# Nanobody design against an Ltp-like helix-turn-helix protein

Target sequence: MLKEAQAELEKKQKEQEASVPVEYKNALKQADSYANRMHMSKQGVYDQLTSEYGGKFTADAAQYAIDNVKSDWNNNALEQAKRYQSMMSMSTSRIYDQLTSQYGGKFTPEEAQYAIDNLGN

Starting nanobody (VHH): QVQLQESGGGLVQAGGSLRLSCTTSGLPFRYYILSWFRQAPGEEREFVGAILGSSDSTDYADSVKGRFTISRDNAKNTFYLQMNSLKTEDTAVYYCAANNQGFSRDDKDIPYWGQGTQVTVSS

Computed backbone of the complex, before any changes:
């Protein structure tokens, strides 16, 4: 029973993967890099994927990518905050503004607050 | 969209000076770290230095410390690399870059780049 369920799950996953356009798969690979290497926010990843000077992916491919990418968005905000505090001597108030700004990180207030609360750890 | 364009590259004799400019658009400086990288033929692109767009806080690679200075003019949306006491080892394509995703010296962490300008230092 468990082996049959695992086999059926693997078959469905293989069928779904085969139906995904290559552009969507490539957008997801790039989203993983933006999110987990660059520590971007979810909105920042979407904007970079669709940017004329970035990925140039279609909106549909970028949406697929952010819906499927696995990342710890709170940790991404914290990692960016550490980079500002330790290397650029930026104050915590300035870091919060940087993380949440539409010209900056585009993190949610909750993600930015998580980062501020954890900078001392 | 964020755009960057370098200018001021060229040929200069060792011991000489050169000033590069990076003109930007689409980026309010106060949210960006503004940096210079360089790439010699056959080498990986390497960090040269950075300045915080909201202040005069700077960081430089050891190989250029004391010889290179980064400055900014926020009113003109431009930042600069002043290169003094140039060495043949400084020969490279120089890139300006901008980052609003936290400071990093690793070029793979930087989202916005210019096209590069050639600096050649002859002996």
């Amino acid at each position: 029973m468990l082996k049959e369920a695992q086999a059926e799950l693997e078959k469905k996953q293989k069928e779904q993967e085969a139906s995904v356009p290559v552009e969507y798969k490539n957008a997801l690979k790039q989203a993983d890099s933006y999110a987990n290497r660059m520590h971007m926010s979810k909105q920042g990843v979407y904007d970079q994927l669709t940017s004329e000077y970035g990925g140039k992916f279609t909106a549909d491919a970028a949406q697929y990518a952010i819906d499927n990418v696995k990342s710890d968005w709170n940790n991404n905000a914290l990692e960016q905050a550490k980079r500002y505090q330790s290397m650029m001597s930026m104050s915590t108030s300035r870091i919060y503004d940087q993380l949440t700004s539409q010209y900056g990180g585009k993190f949610t207030p909750e993600e930015a607050q998580y980062a501020i609360d954890n900078l001392g750890n | 969209q964020v755009q960057l364009q370098e200018s001021g590259g060229g040929l200069v004799q060792a011991g000489g000076s050169l000033r590069l400019s990076c003109t930007t658009s689409g980026l309010p400086f106060r949210y960006y770290i503004l940096s210079w990288f360089r790439q010699a033929p056959g080498e990986e692109r390497e960090f040269v230095g950075a300045i915080l767009g909201s202040s005069d806080s700077t960081d430089y690679a050891d190989s250029v410390k004391g010889r290179f200075t980064i400055s900014r003019d926020n009113a003109k949306n431009t930042f600069y690399l002043q290169m003094n006491s140039l060495k043949t080892e400084d020969t490279a394509v120089y890139y300006c870059a901008a980052n609003n995703q936290g400071f990093s010296r690793d070029d793979k962490d930087i989202p916005y780049w210019g096209q590069g300008t050639q600096v050649t230092v002859s002996s």

The target is a putative host cell surface-exposed lipoprotein with an Ltp-like HTH region, from the Terrabacteria group; this sequence may be a single domain of it. Both chains are numbered sequentially, without an antibody numbering scheme.

The site spans helices and loops. At the start, the binder's CDR2 and CDR3 cover a hydrophobic patch formed by target Y84, M87, M88 and M90, with CDR3 also reaching Q80 and R83. CDR1 lies against target Q98 and Y103, and the binder's N-terminus meets target Y53.

All structures and binding effects here are computed, so however believable they look, none has been measured. Each design applies its swaps to the current lead, initially the starting nanobody.

## 1. Y31K, S54G, N100D

Binder Y31 rests against target Q98, S101 and Y103, while S54 grazes target R94. Binder N100 hydrogen-bonds to target Y84 and the backbone of Y103 and G104.

Predicted affinity is far lower, and the swaps are dropped. The variant cannot be placed reliably on the target. Losing an aromatic surface or putting an acid near backbone carbonyls could hurt, but the effects cannot be separated.

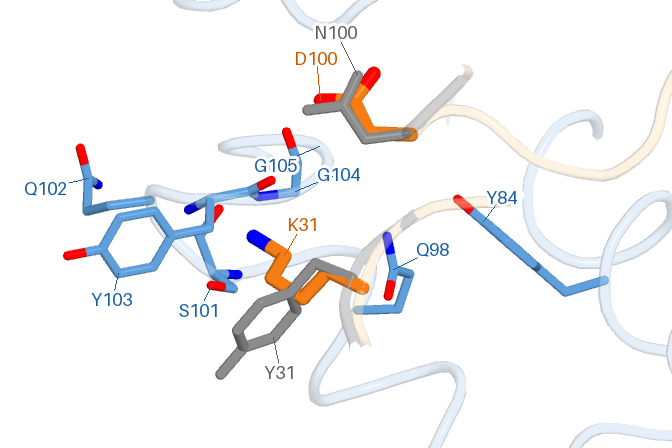
Y31K and N100D laid onto the earlier pose, with old side chains gray, new ones orange and target residues, including Y84, Q98 and Y103, blue. Dashes in these pictures mark polar contacts in a single prediction; the description keeps to bonds found in a majority of the models.

## 2. G102T, F103Y, K108E

In CDR3, the backbone of G102 hydrogen-bonds to target Y84, F103 sits against target R83, M87 and M88, and K108 brushes target R37 and M38.

This design is predicted to bind better and becomes the current lead. T102 meets target Q80. Binder Y103 nestles against target Y84, M87 and M88, its backbone bonding to R83, while E108 has no lasting contact. Fuller coverage of the hydrophobic patch may help, as may less positive charge near target R37, though no swap is tested alone.

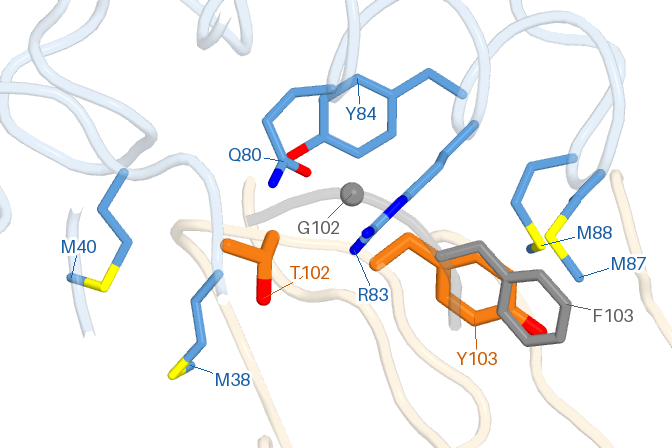
F103Y and G102T with target Q80, R83, Y84, M87 and M88.

## 3. Y103H, S104G, D109H

Binder Y103 covers the hydrophobic patch, and S104 skims target R83. In the current lead, D109 forms a salt bridge with target R37 and touches M38.

The result is predicted to bind far worse and is set aside. No dependable binding geometry emerges. A smaller, more polar ring, a looser loop and a missing acid are all possible causes.

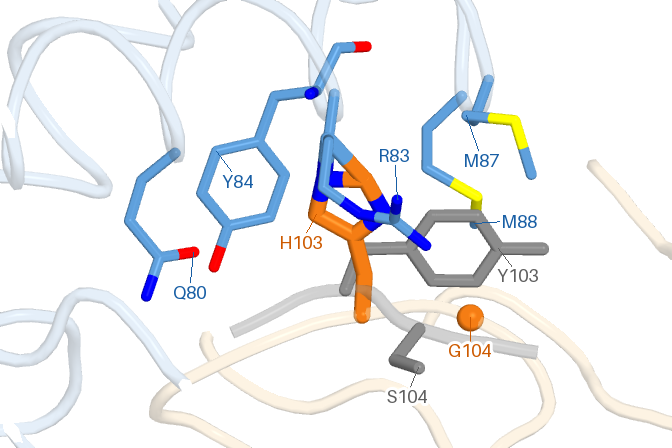
Y103H and S104G beside target R83, Y84, M87 and M88.

## 4. S104D

Binder S104 makes only glancing contact with target R83.

With this single swap, predicted affinity is far lower, so serine stays. The complex is too uncertain to read, and the earlier contacts do not explain the loss. An acid near an arginine looks attractive, but proximity alone does not ensure a salt bridge.

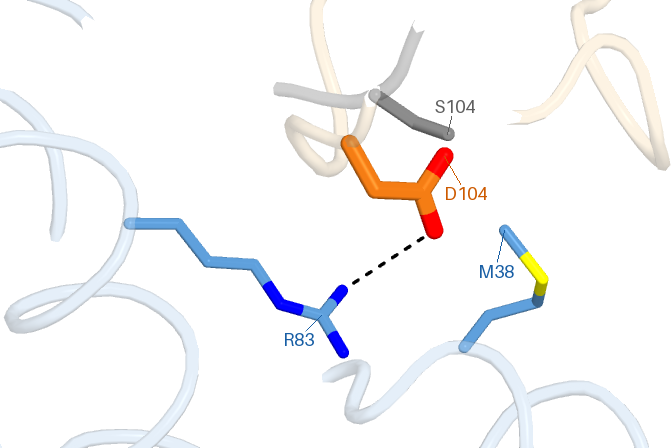
S104D with target M38 and R83.

## 5. D109L

Binder D109 pairs with the charge of target R37 and lies against M38.

The leucine version is predicted to bind worse and is not kept. L109 still touches target M38, and binder E108 takes over the salt bridge to R37. That replacement apparently does not make up for losing the acid at 109.

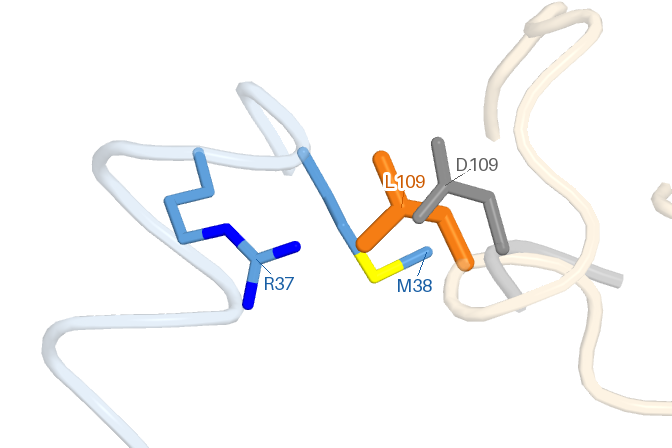
D109L next to target R37 and M38.

## 6. P28I, Y31L, T102W

Binder P28 leans on target Y103, and T102 on target Q80. Binder Y31 spreads across target R94, D97, S101 and Y103, with hydrogen bonds to D97 and Q98.

Predicted affinity comes out much lower, leaving the current lead in place. I28 has no stable partner, L31 retains only target Y103, and W102 lies against target M38 and M40. Binder L27 and R30 also lose contacts, so a loosened CDR1 may be responsible, although the bulky tryptophan could contribute.

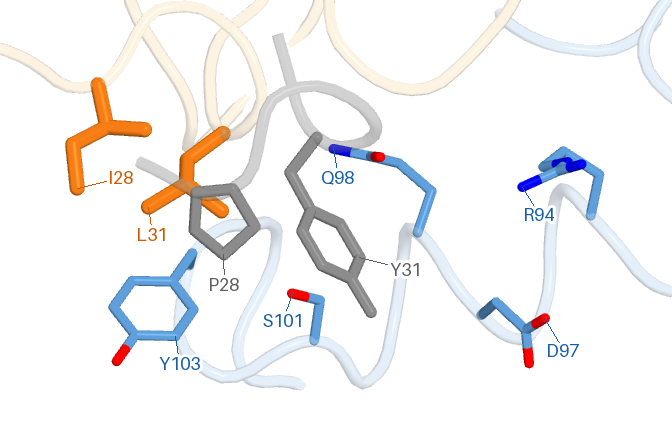
Y31L and P28I with target R94, D97, Q98, S101 and Y103.

## 7. Y31K, D59L, N100Q

Binder Y31 spans the target surface from R94 to Y103, and D59 just reaches target M87 and M88. Binder N100 hydrogen-bonds to target Q98 and the backbone of Y103.

This combination is predicted to bind far worse and is discarded. Its position on the target is unresolved. Lysine may be a poor substitute for the ring, or the longer amide may miss the hydrogen bonds of N100.

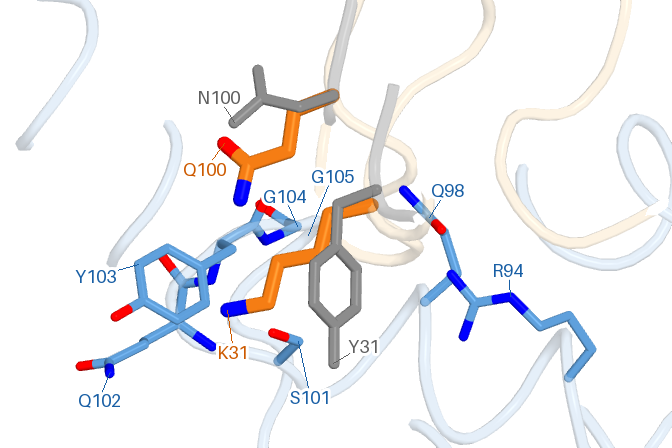
Y31K and N100Q laid onto the earlier pose, near target R94, Q98, Y103 and G104.

## 8. P111L

Binder P111, late in CDR3, lies at the edge of contact with target Q48 and Y53.

Predicted affinity is higher, making this the current lead. L111 presses against target M38 and Q48, while binder T102 trades its contact with target Q80 for a hydrogen bond to R83. Leucine probably reaches nonpolar surface that the compact proline cannot, and freeing the backbone may also help.

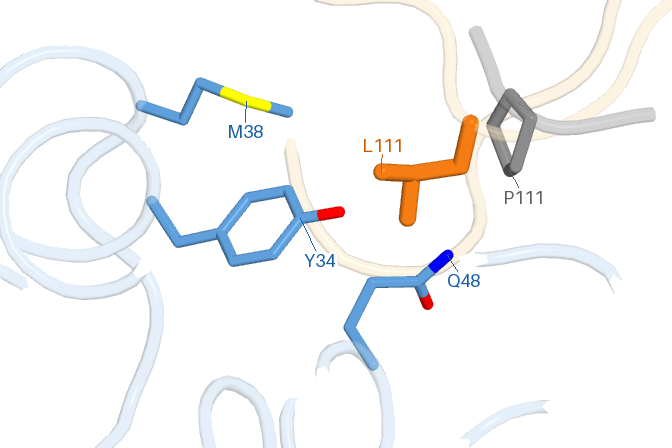
P111L with target Y34, M38 and Q48.

## 9. L111R

Binder L111 is tucked against target M38 and Q48.

With arginine, the nanobody is predicted to bind worse, so leucine remains. R111 hydrogen-bonds to target Q48 but gives up M38, and binder T102 loses a backbone bond to target Y84. Hydrophobic contact seems to be worth more here than an added polar bond.

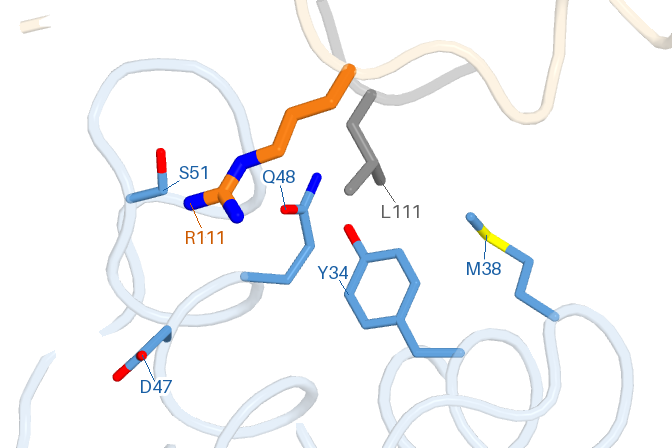
L111R among target Y34, M38, D47, Q48 and S51.

## 10. P28T, D56G, N100T

Binder P28 touches target Y103, D56 has no consistent partner, and N100 bonds to target Q98 and the backbone of Y103.

Predicted affinity is essentially unchanged, and the current lead is retained. Neither T28 nor G56 holds a contact, and T100 only grazes target Q48 and Y103. The hydrogen bonds of N100 appear dispensable, perhaps offset by new contacts such as binder L52 with target Y84 and binder S57 with target M88.

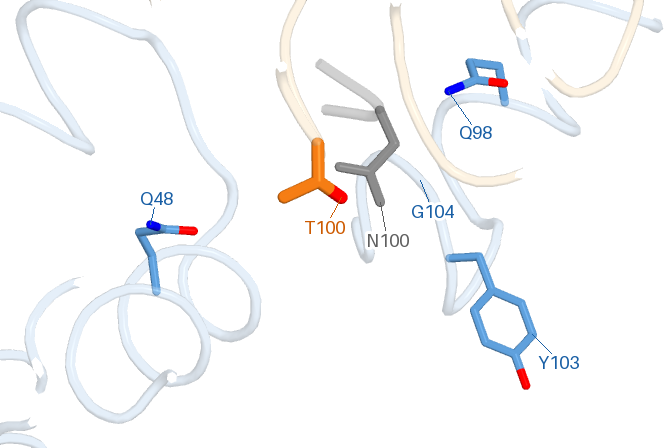
N100T with target Q48, Q98, Y103 and G104.

## 11. Y31F, I51W, Q101M

The side chain of binder Y31 hydrogen-bonds to target D97 and S101, and I51 hardly reaches target M88. Binder Q101 touches target G105 and bonds through its own backbone to Y84.

Much lower predicted affinity rules this set out, and no trustworthy arrangement is found. The missing hydroxyl, the lost amide or crowding of the nanobody's fold by tryptophan could each play a part.

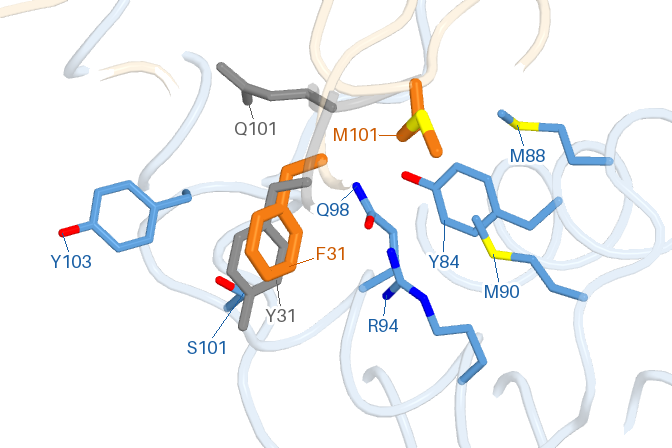
Y31F and Q101M near target Y84, R94, Q98, S101 and Y103.

## 12. N100I, Y103F, L111V

Binder N100 bonds to target Q98 and Y103. The binder's own Y103 covers target Y84, M87 and M88, and L111 meets target M38 and Q48.

The variant is predicted to bind far worse and is not carried forward. Without a reliable model of the complex, the cause is open. Isoleucine may suit its polar surroundings poorly, phenylalanine lacks the hydroxyl, and valine has less reach than leucine.

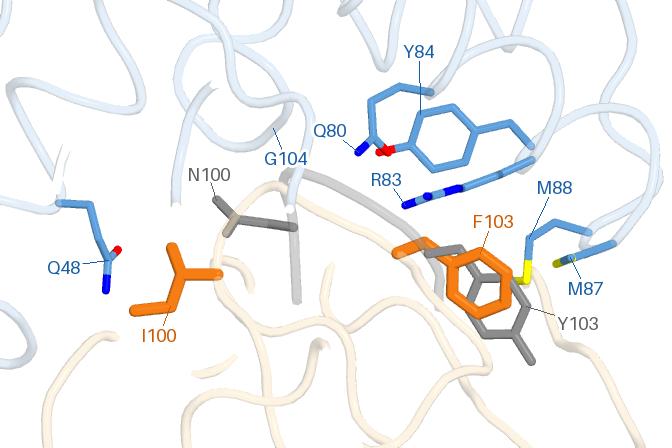
Y103F and N100I with target Q48, R83, Y84, M87 and M88.

## 13. R30W

Binder R30 forms a salt bridge with target D97. Its backbone bonds to target R94, whose positive charge lies close to its own.

Predicted affinity is lower, and arginine is kept. W30 preserves the backbone bond and lies against target R94, but the salt bridge disappears, as do contacts from binder L27, Y31 and S54. These losses likely outweigh any relief from charge repulsion.

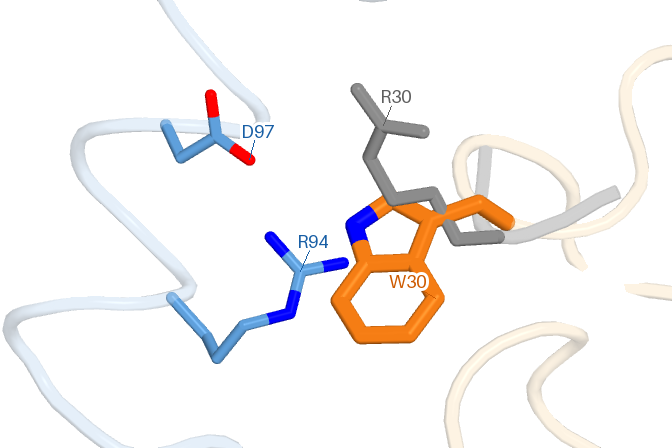
R30W beside target R94 and D97.

## 14. S57I, Y103R, D109S

Binder S57 hydrogen-bonds to the backbone of target M88, binder Y103 occupies the hydrophobic patch, and D109 pairs with target R37.

This design is predicted to bind much worse, so the current lead stands. Its placement is uncertain. A charge facing the methionines and the removal of polar anchors are plausible, inseparable causes.

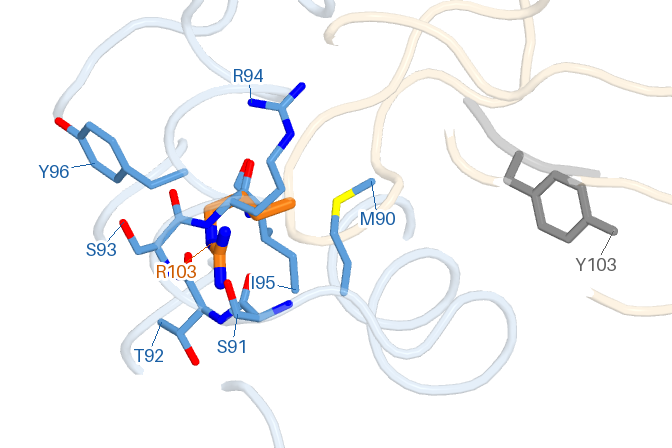
Y103R laid onto the earlier pose, with target residues M90 through Y96.

## 15. L52F

Binder L52, in CDR2, fits against target M88 and M90.

Predicted affinity is far lower with phenylalanine, and the swap is rejected. F52 keeps target M88 but loses M90, while binder Y31 and S54 slip off target R94. The ring may be too large for this spot, shifting neighboring loops.

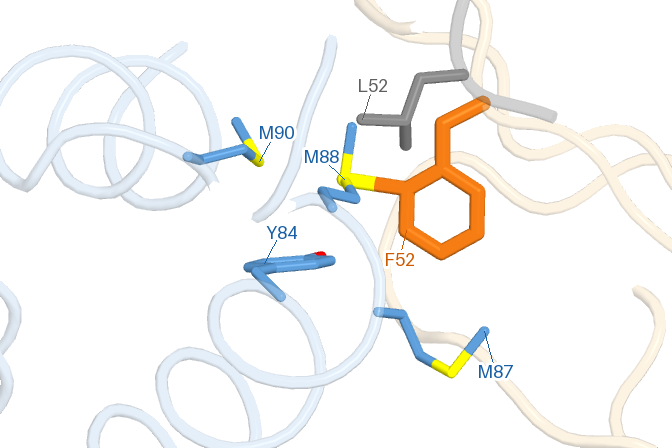
L52F with target Y84, M87, M88 and M90.

## 16. P28T, Y31S, N100T

Binder P28 and Y31 both touch target Y103, with Y31 also engaging R94, D97, Q98 and S101. Binder N100 bonds to target Q98 and the backbone of Y103.

The nanobody is predicted to bind better, and all three swaps enter the current lead. T28 and S31 contact target Y103, while T100 lightly brushes target M40 and Q48. Binder V2, G26 and L27 now gather around target Y53.

Design 10 shares both threonines, which points to Y31S in this setting, although that design also carries D56G. A small residue at 31 may let CDR1 settle differently.

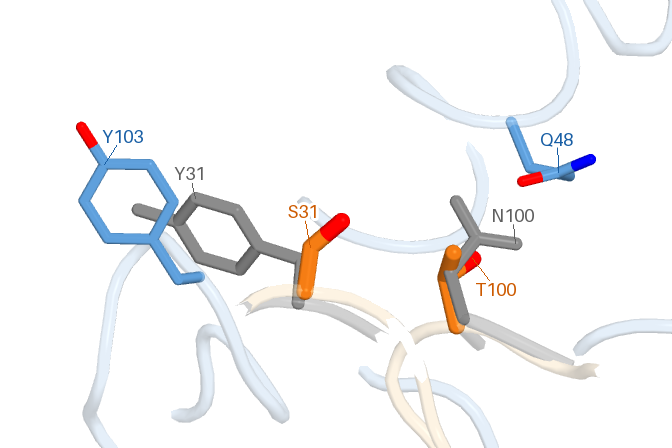
Y31S and N100T with target Q48 and Y103, the old binder laid onto the new pose.

## The resulting nanobody

Design 16 is the best overall, with far higher predicted affinity than the start and a confidently modelled interface. It carries P28T, Y31S, N100T, G102T, F103Y, K108E and P111L.

Final sequence: QVQLQESGGGLVQAGGSLRLSCTTSGLTFRSYILSWFRQAPGEEREFVGAILGSSDSTDYADSVKGRFTISRDNAKNTFYLQMNSLKTEDTAVYYCAANTQTYSRDDEDILYWGQGTQVTVSS

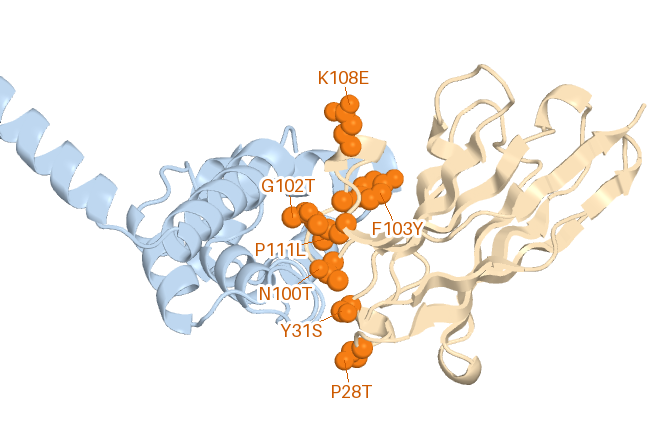
The whole final complex, with the target pale blue, the binder pale orange and side chains that differ from the start as orange spheres.

## What this target wants

The predictions favor well-fitted hydrophobic contact with the target's methionines: tyrosine at binder 103 against Y84, M87 and M88, leucine at binder 52 against M88 and M90, and leucine at binder 111 against M38. They also favor an acid at binder 109 to pair with target R37.

In CDR1, the preferred arrangement engages target Y53 and Y103. It keeps arginine at binder 30 and has serine at 31, accompanied by threonines at 28 and 100.

Single swaps argue against phenylalanine at binder 52, tryptophan at 30, aspartate at 104, leucine at 109 and arginine at 111. Replacing binder Y103, or putting lysine, leucine or phenylalanine at 31, accompanies much lower predicted affinity, but those warnings are less certain because the swaps are only tried alongside others.